# A helical minibinder on the sheet and loops of a DUF4873 protein

The surface that this binder covers is an open face of β-sheet bordered by loops, on a DUF4873 domain-containing protein from Actinomycetes. Aromatic and charged side chains share the sheet. Beside it lie a proline-rich N-terminal tail and a loop in which a proline and a tryptophan follow a short acidic stretch.

Target sequence: MTDSHPPHEPAADDDGYDGPAELVDGDAVIDVSVKLRGHFDPISGSYNWYGRVAAGPAVAGLVDAGARQVVLRTPHAEVATTLSDIDPWGRPRVDGFGAAPFPVLDTLPPG

The binder has 74 residues and three helices. Its starting sequence is: SARAKYELRKLKYYYKKLIELKKEGILPEKEFQILKNQYEKTLKEHKKDPKSNALYAQAFTMEEMAKELEAKRN

This is the structural model for those sequences.
């Protein structure tokens, strides 16, 4: 309560993607919107990316049919991921390591 | 790590904001209980596997939820 401001972010240039995408489950392809972020994480030793798929009837149908392992396809790349931890508004979590489904800024440290 | 410590503070900060939004009646009790369970699961998963995306994904989620709900306070 006495400290009511958000913590200061340590990295000002985190990568990400907000926009249209597709979820692919076998022959099923649905159009979705995503909000994705990512960063290099020294603890994992890899690039970490994560985010949410916006709620909608098509997303709910895919989840209700039991889909969990999907391909997330953006205009920049496609990657395998999972749908998990659905929030109260029906938005599944997606995440992964290594190759992100969006352009990554130069994250290699010098030296 | 500094990133993990930052993200943990962020997760806890926005979880407290969600508690306040519940007390104000903006966040319904049923939805709050789902978020509380996910918050507790996130803390356990991060402790067991600090390399996973659990912390980062949930910190992002709670920040976005709190901001969306605060916008509805109007």
């Amino acid at each position: 309560m006495t400290d009511s401001h958000p913590p200061h972010e340590p990295a000002a240039d985190d990568d990400g993607y907000d926009g249209p995408a597709e979820l692919v489950d076998g022959d099923a392809v649905i159009d979705v919107s995503v909000k994705l972020r990512g960063h290099f994480d020294p603890i994992s030793g890899s690039y970490n990316w994560y985010g949410r798929v916006a709620a909608g009837p098509a997303v709910a149908g895919l989840v209700d049919a039991g889909a969990r392992q999907v391909v997330l396809r953006t205009p920049h790349a496609e990657v395998a991921t999972t749908l998990s931890d659905i929030d109260p508004w029906g938005r599944p979590r997606v995440d992964g390591f290594g190759a992100a489904p969006f352009p990554v800024l130069d994250t290699l440290p010098p030296g | 790590s500094a990133r993990a410590k930052y993200e943990l503070r962020k997760l806890k900060y926005y979880y407290k904001k969600l508690i306040e939004l519940k007390k104000e009646g903006i966040l319904p009790e049923k939805e709050f209980q789902i978020l509380k369970n996910q918050y507790e699961k996130t803390l356990k998963e991060h402790k067991k596997d600090p390399k996973s995306n659990a912390l980062y994904a949930q910190a992002f989620t709670m920040e976005e939820m709190a901001k969306e709900l605060e916008a509805k306070r109007n």

Binder helix 3 lies across the sheet, meeting target residues such as N48, Y50 and R52. Helix 2 runs along the target loop from D85 to W89, and helix 1 meets the tail. All structures and outcomes here express how a predictive model sees the interface, and none comes from an experiment. Each candidate is made from the current lead, the best design so far, and is compared with it.

## The rim of the interface

The first candidate carries E20Q in binder helix 1, where the glutamate has no lasting contact with the target. The modelled interface is essentially unchanged, and the starting design remains the current lead. The glutamine finds no partner either. Elsewhere, binder Y13 gains a hydrogen bond to the backbone of target H5 and binder Y14 meets target P6, with no evident benefit.

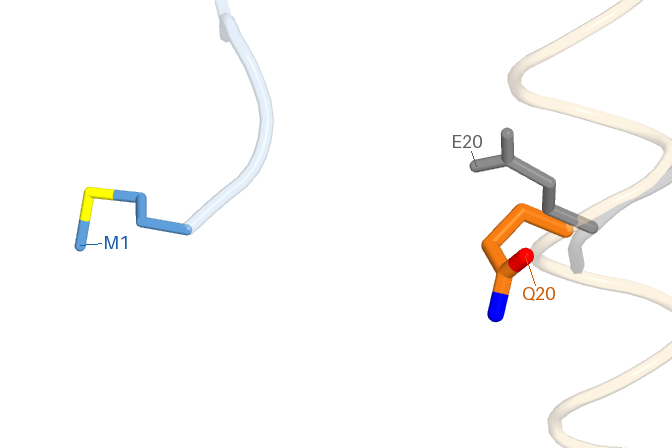
E20Q is shown with target M1, with the old side chain in gray, the new one in orange and the target in blue. Only one of the repeated predictions is pictured each time, with dashes for its possible hydrogen bonds; the text goes by what most predictions agree on, which may be fewer bonds.

Near the end of helix 3, L69I alters a leucine that rests against target W89. The modelled interface holds level, and the mutation is not kept. Isoleucine touches the same tryptophan, so a differently branched side chain of equal size seems to serve as well.

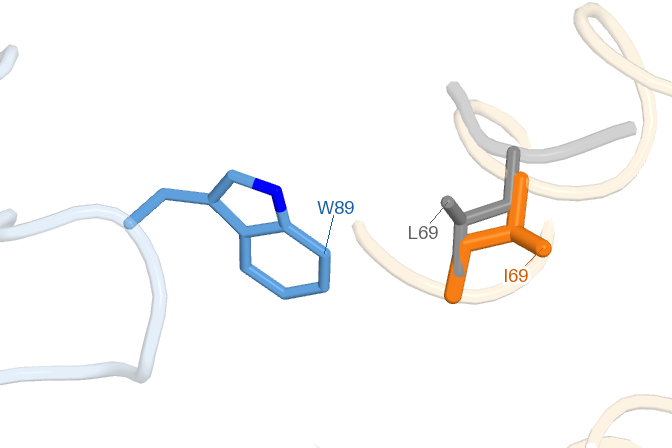
L69I is shown beside target W89.

L69F puts an aromatic ring in place of that same leucine next to target W89. This time the modelled interface deteriorates, and leucine stays. Phenylalanine still reaches W89, so the contacts alone do not explain the result. Since isoleucine is tolerated, the larger, more rigid ring may simply fit less comfortably.

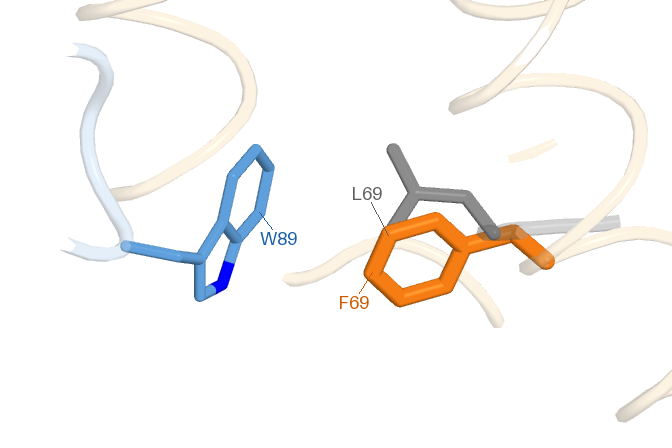
L69F is shown beside target W89.

In the binder loop before helix 3, K51Y replaces a lysine lying against target I43 and S44. Little changes in the quality of the modelled interface, and the lysine is retained. Tyrosine covers the same residues, suggesting that this contact does not depend on a positive charge. Nearby, binder Y56 loses touch with target D41, and binder A57 with target Y50, at no net cost.

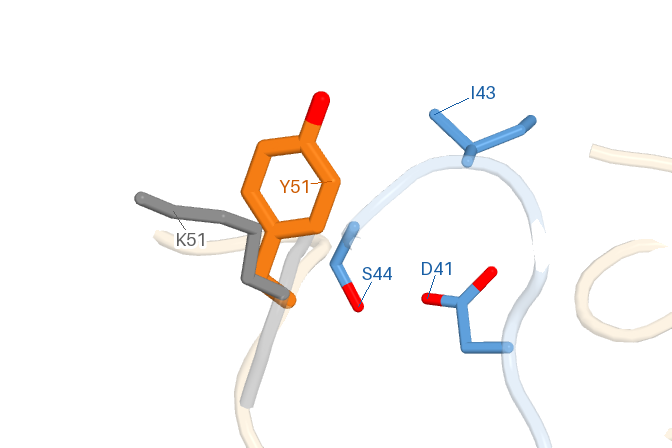
K51Y is shown with target D41, I43 and S44.

## The N-terminal tail and the neighboring sheet

Binder Y6, in helix 1, lies along target P7, H8, E9 and P10, and Y6R exchanges its ring for a flexible, charged chain. The modelled interface neither improves nor deteriorates, so the current lead stands. Arginine only grazes H8, and binder Y56 again parts from target D41. That so much contact can go suggests that this stretch of tail contributes little, perhaps because it is mobile.

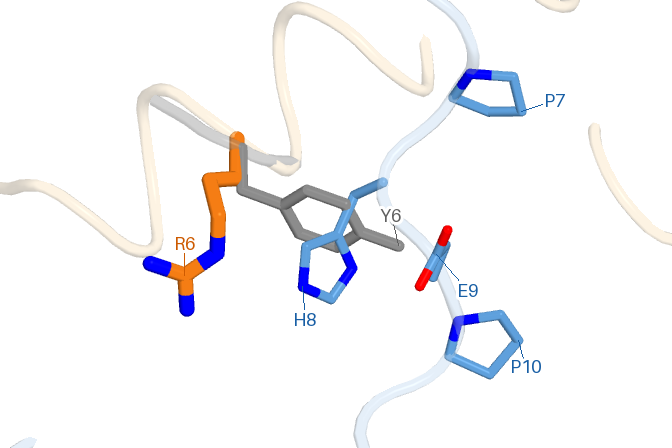
Y6R is shown along target P7, H8, E9 and P10.

One helical turn along, R9K changes an arginine that just brushes target P7. The modelled interface is about as good as before, and the mutation is set aside. Lysine makes the same glancing contact, as might be expected of a like-charged replacement at an edge.

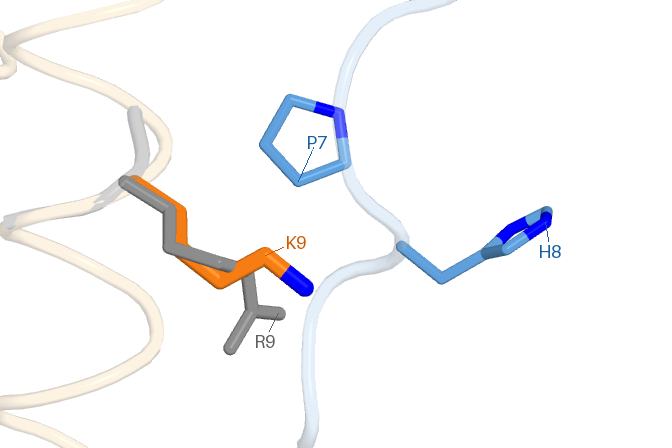
R9K is shown near target P7 and H8.

Y56F removes a hydroxyl from helix 3, where the tyrosine sits against target H39, D41 and Y50 and forms a hydrogen bond with D41. The candidate leaves the modelled interface on a par with the current lead and is not adopted. Phenylalanine keeps the ring contacts and adds target N48, while the bond to D41 disappears, as does that between binder N53 and target D95. The hydroxyl thus appears dispensable when the ring remains.

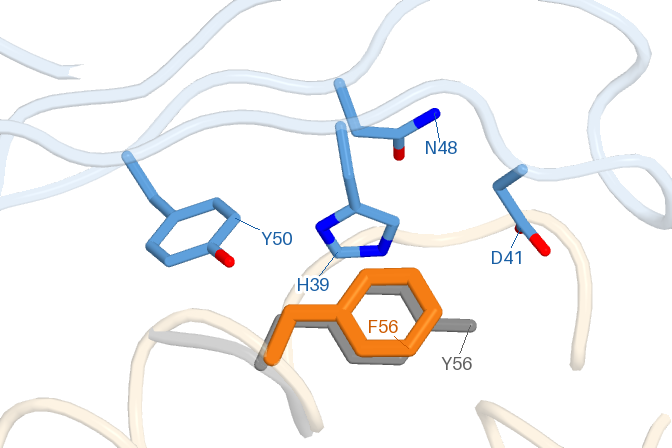
Y56F is shown among target H39, D41, N48 and Y50.

## The loop around target W89

E31Q+I34F changes two residues of helix 2 that both lean on target P88. The modelled interface deteriorates, and the pair is dropped. Binder Q31 now touches target P88 and W89, while binder F34 touches D87 and P88. However, binder Q38 loses its hydrogen bond to the backbone of target I86, and binder N53 its bond to target D95. The bulky ring may shift the helix against the loop, although neither mutation is tested alone.

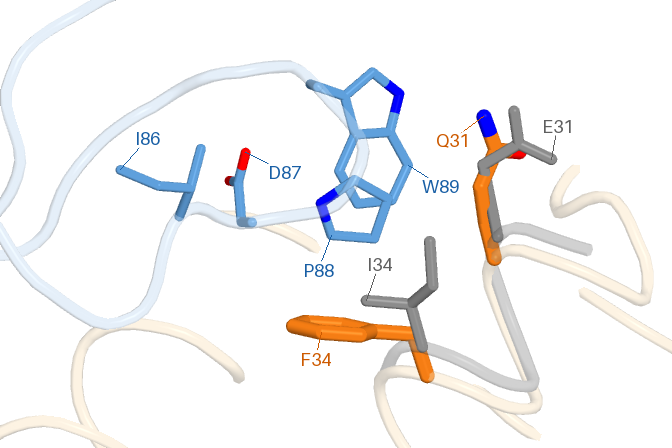
E31Q+I34F is shown against target I86, D87, P88 and W89.

In helix 3, E68D shortens a glutamate that forms a salt bridge with target R91. There is no appreciable gain or loss for the modelled interface, and glutamate is kept. Aspartate makes no stable contact, and binder A57 slips off target Y50. The salt bridge is probably worth little, as is common where water competes for both charges.

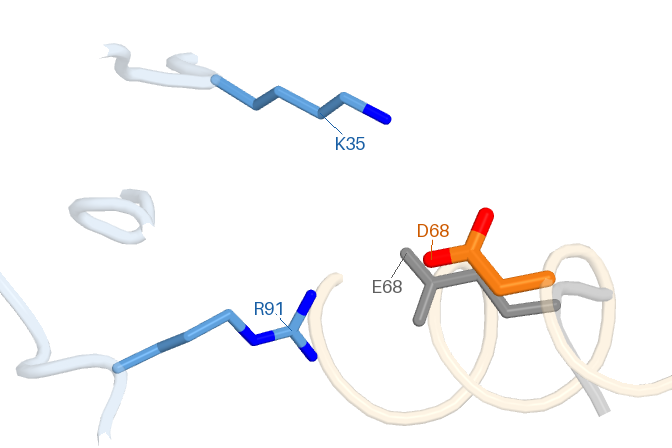
E68D is shown with target K35 and R91.

E31N+Q38M alters helix 2 where E31 touches target P88 and Q38 forms hydrogen bonds with the backbone of target D85 and I86. The modelled interface improves, and this candidate becomes the current lead. Binder N31 stays on P88, while M38 gives up the backbone bonds and lies against target D87. Target D85 changes partners, losing its salt bridge with binder K41 and gaining a hydrogen bond from binder Q58. A flexible nonpolar chain may let the loop settle better between the helices, but the gain can be assigned only to the pair.

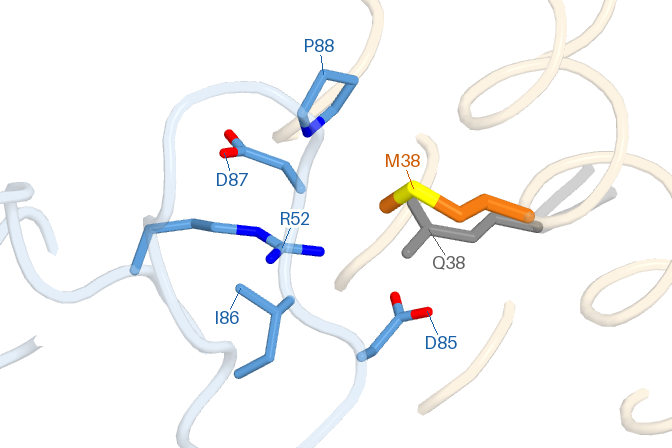
Q38M is shown with target R52, D85, I86, D87 and P88.

## The sheet around target D95 and the flanking contacts

Early in helix 3, A54N enlarges an alanine that scarcely reaches target R93. The result is a poorer modelled interface, so alanine stays. Both N54 and its binder neighbor N53 form hydrogen bonds with R93, and binder Q58 bonds to target R52. In exchange, N53 loses its bonds to target N48 and D95, and binder M38 leaves target D87. The new polar contacts seem to displace a better arrangement.

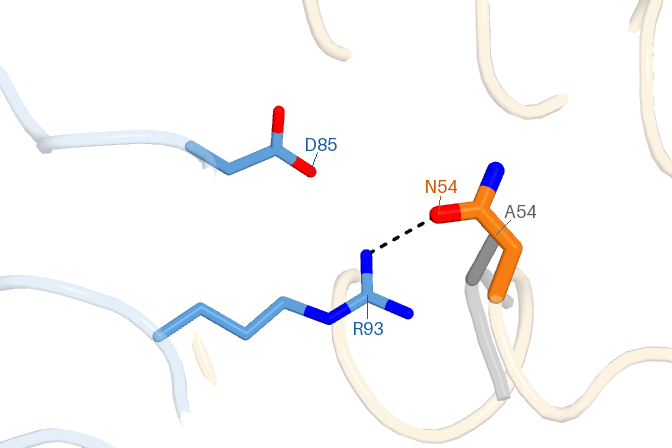
A54N is shown with target D85 and R93.

L27A+E63A trims a binder loop leucine that rests on target W89, together with a helix 3 glutamate that has no regular target partner. The modelled interface deteriorates, and neither mutation is carried forward. Neither alanine holds a contact with the target. Binder L35 also comes away from target P88 and W89, and binder N53 loses its bond to target D95, although helix 1 gains hydrogen bonds to target E9 and H39. Loss of nonpolar cover around W89 is the likelier cause, but an effect of E63A cannot be excluded.

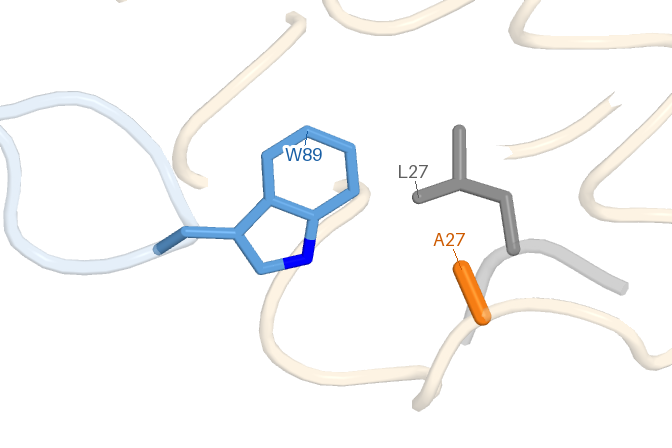
L27A is shown beside target W89.

N53P changes the start of helix 3. Here the asparagine lies against target N48, D95 and F97, with hydrogen bonds to N48, D95 and the backbone of G96. The modelled interface deteriorates sharply, and the current lead is retained. Proline keeps only the contact with F97, and added contacts from helix 1 do not compensate. Its side chain cannot form hydrogen bonds, so loss of the polar network is the probable reason, perhaps compounded by the ring's restriction of the backbone.

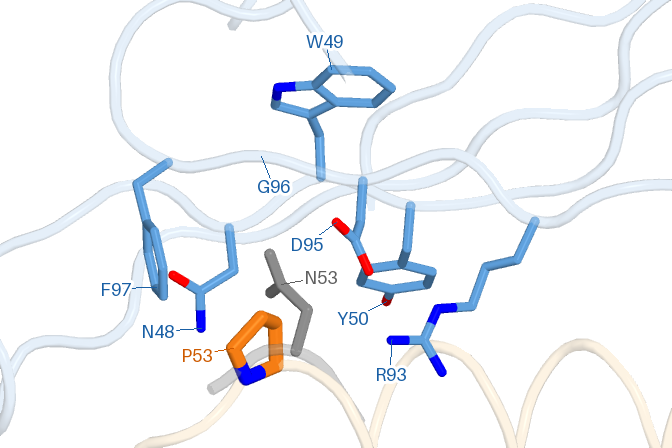
N53P is shown over target residues including N48, D95, G96 and F97.

R9K now returns on the current lead, in which this helix 1 arginine has no persistent target contact. Once more the modelled interface comes out about even, and arginine remains. Lysine does settle against target P7, which again suggests that small changes along the tail count for little.

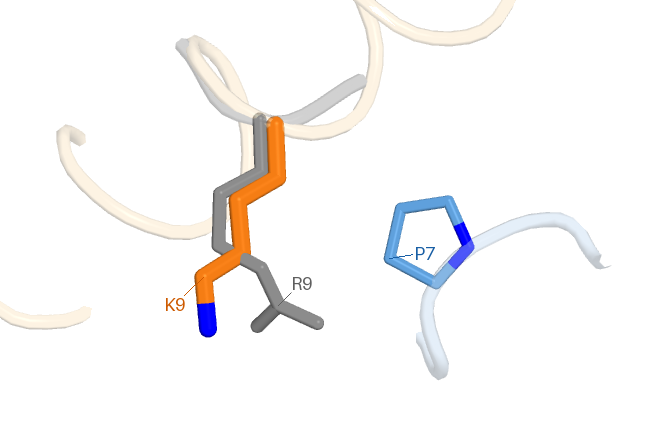
R9K is shown beside target P7.

S52A removes the hydroxyl of a binder loop serine that lightly touches target N48 and F97. With it the modelled interface deteriorates, and the serine is kept. Alanine grazes only F97, and the adjacent binder N53 loses its bond to target D95, while helix 1 adds contacts with target P7 and P10. A serine just before a helix often caps it, so S52 may help to position N53. The lost bond is unlikely to be the whole explanation, since Y56F loses it without penalty.

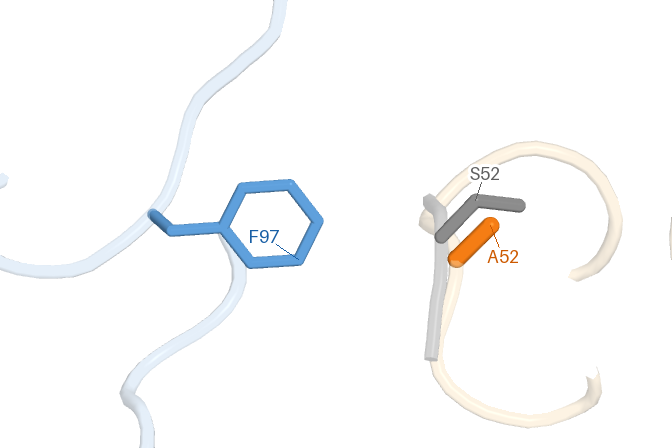
S52A is shown near target F97.

Farther along helix 3, M65I replaces a methionine that touches target D87 and W89. The modelled interface improves, making this candidate the current lead. Isoleucine contacts only W89, and at a distance binder R3 gains a hydrogen bond to target H39. The contacts give no clear explanation, though a compact, branched side chain may sit against the tryptophan with less loss of freedom than methionine.

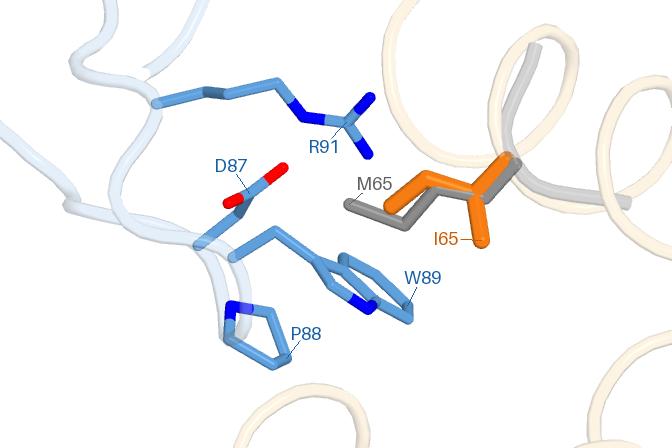
M65I is shown with target D87, P88, W89 and R91.

## The interface as a whole

The best design carries E31N+Q38M+M65I. Its modelled interface is greatly improved over that of the starting design and is predicted with confidence.

Final sequence: SARAKYELRKLKYYYKKLIELKKEGILPEKNFQILKNMYEKTLKEHKKDPKSNALYAQAFTMEEIAKELEAKRN

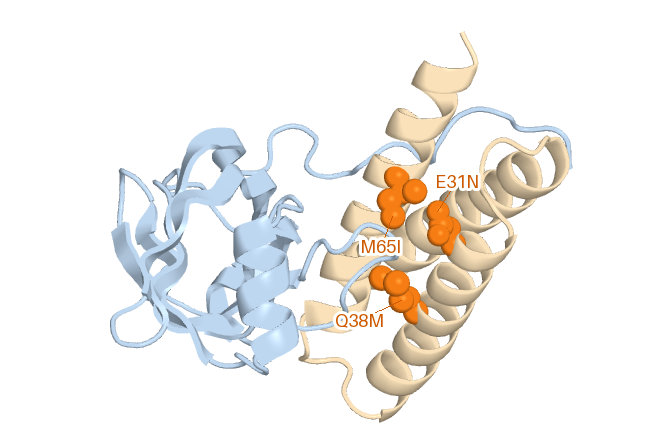
The final complex is shown with the target in pale blue, the binder in pale orange and the side chains of E31N+Q38M+M65I as orange spheres.

On the sheet, the predictions favor an asparagine at binder position 53, bonded to target N48, D95 and the G96 backbone, with serine before it and a small alanine after it. Binder position 56 accepts either tyrosine or phenylalanine against target H39 and Y50. Binder F60, T61 and E64 continue the contact over target Y50, R52 and K35 respectively, though no candidate tests them.

Around target P88 and W89, the predictions favor aliphatic cover from binder L27, I34, L35 and I65, along with the pairing of N31 and M38. Leucine and isoleucine do equally well at binder position 69. The substitutions tried at binder positions 6, 9, 20, 51 and 68 make little difference.

The changes to avoid, by these predictions, are proline at binder position 53 above all, then S52A, A54N and L69F, and probably phenylalanine at 34 or alanine at 27, each seen only in a pair. This target is expected to bind best to a design that leaves the polar network on the sheet undisturbed and surrounds the tryptophan loop with nonpolar side chains of moderate size.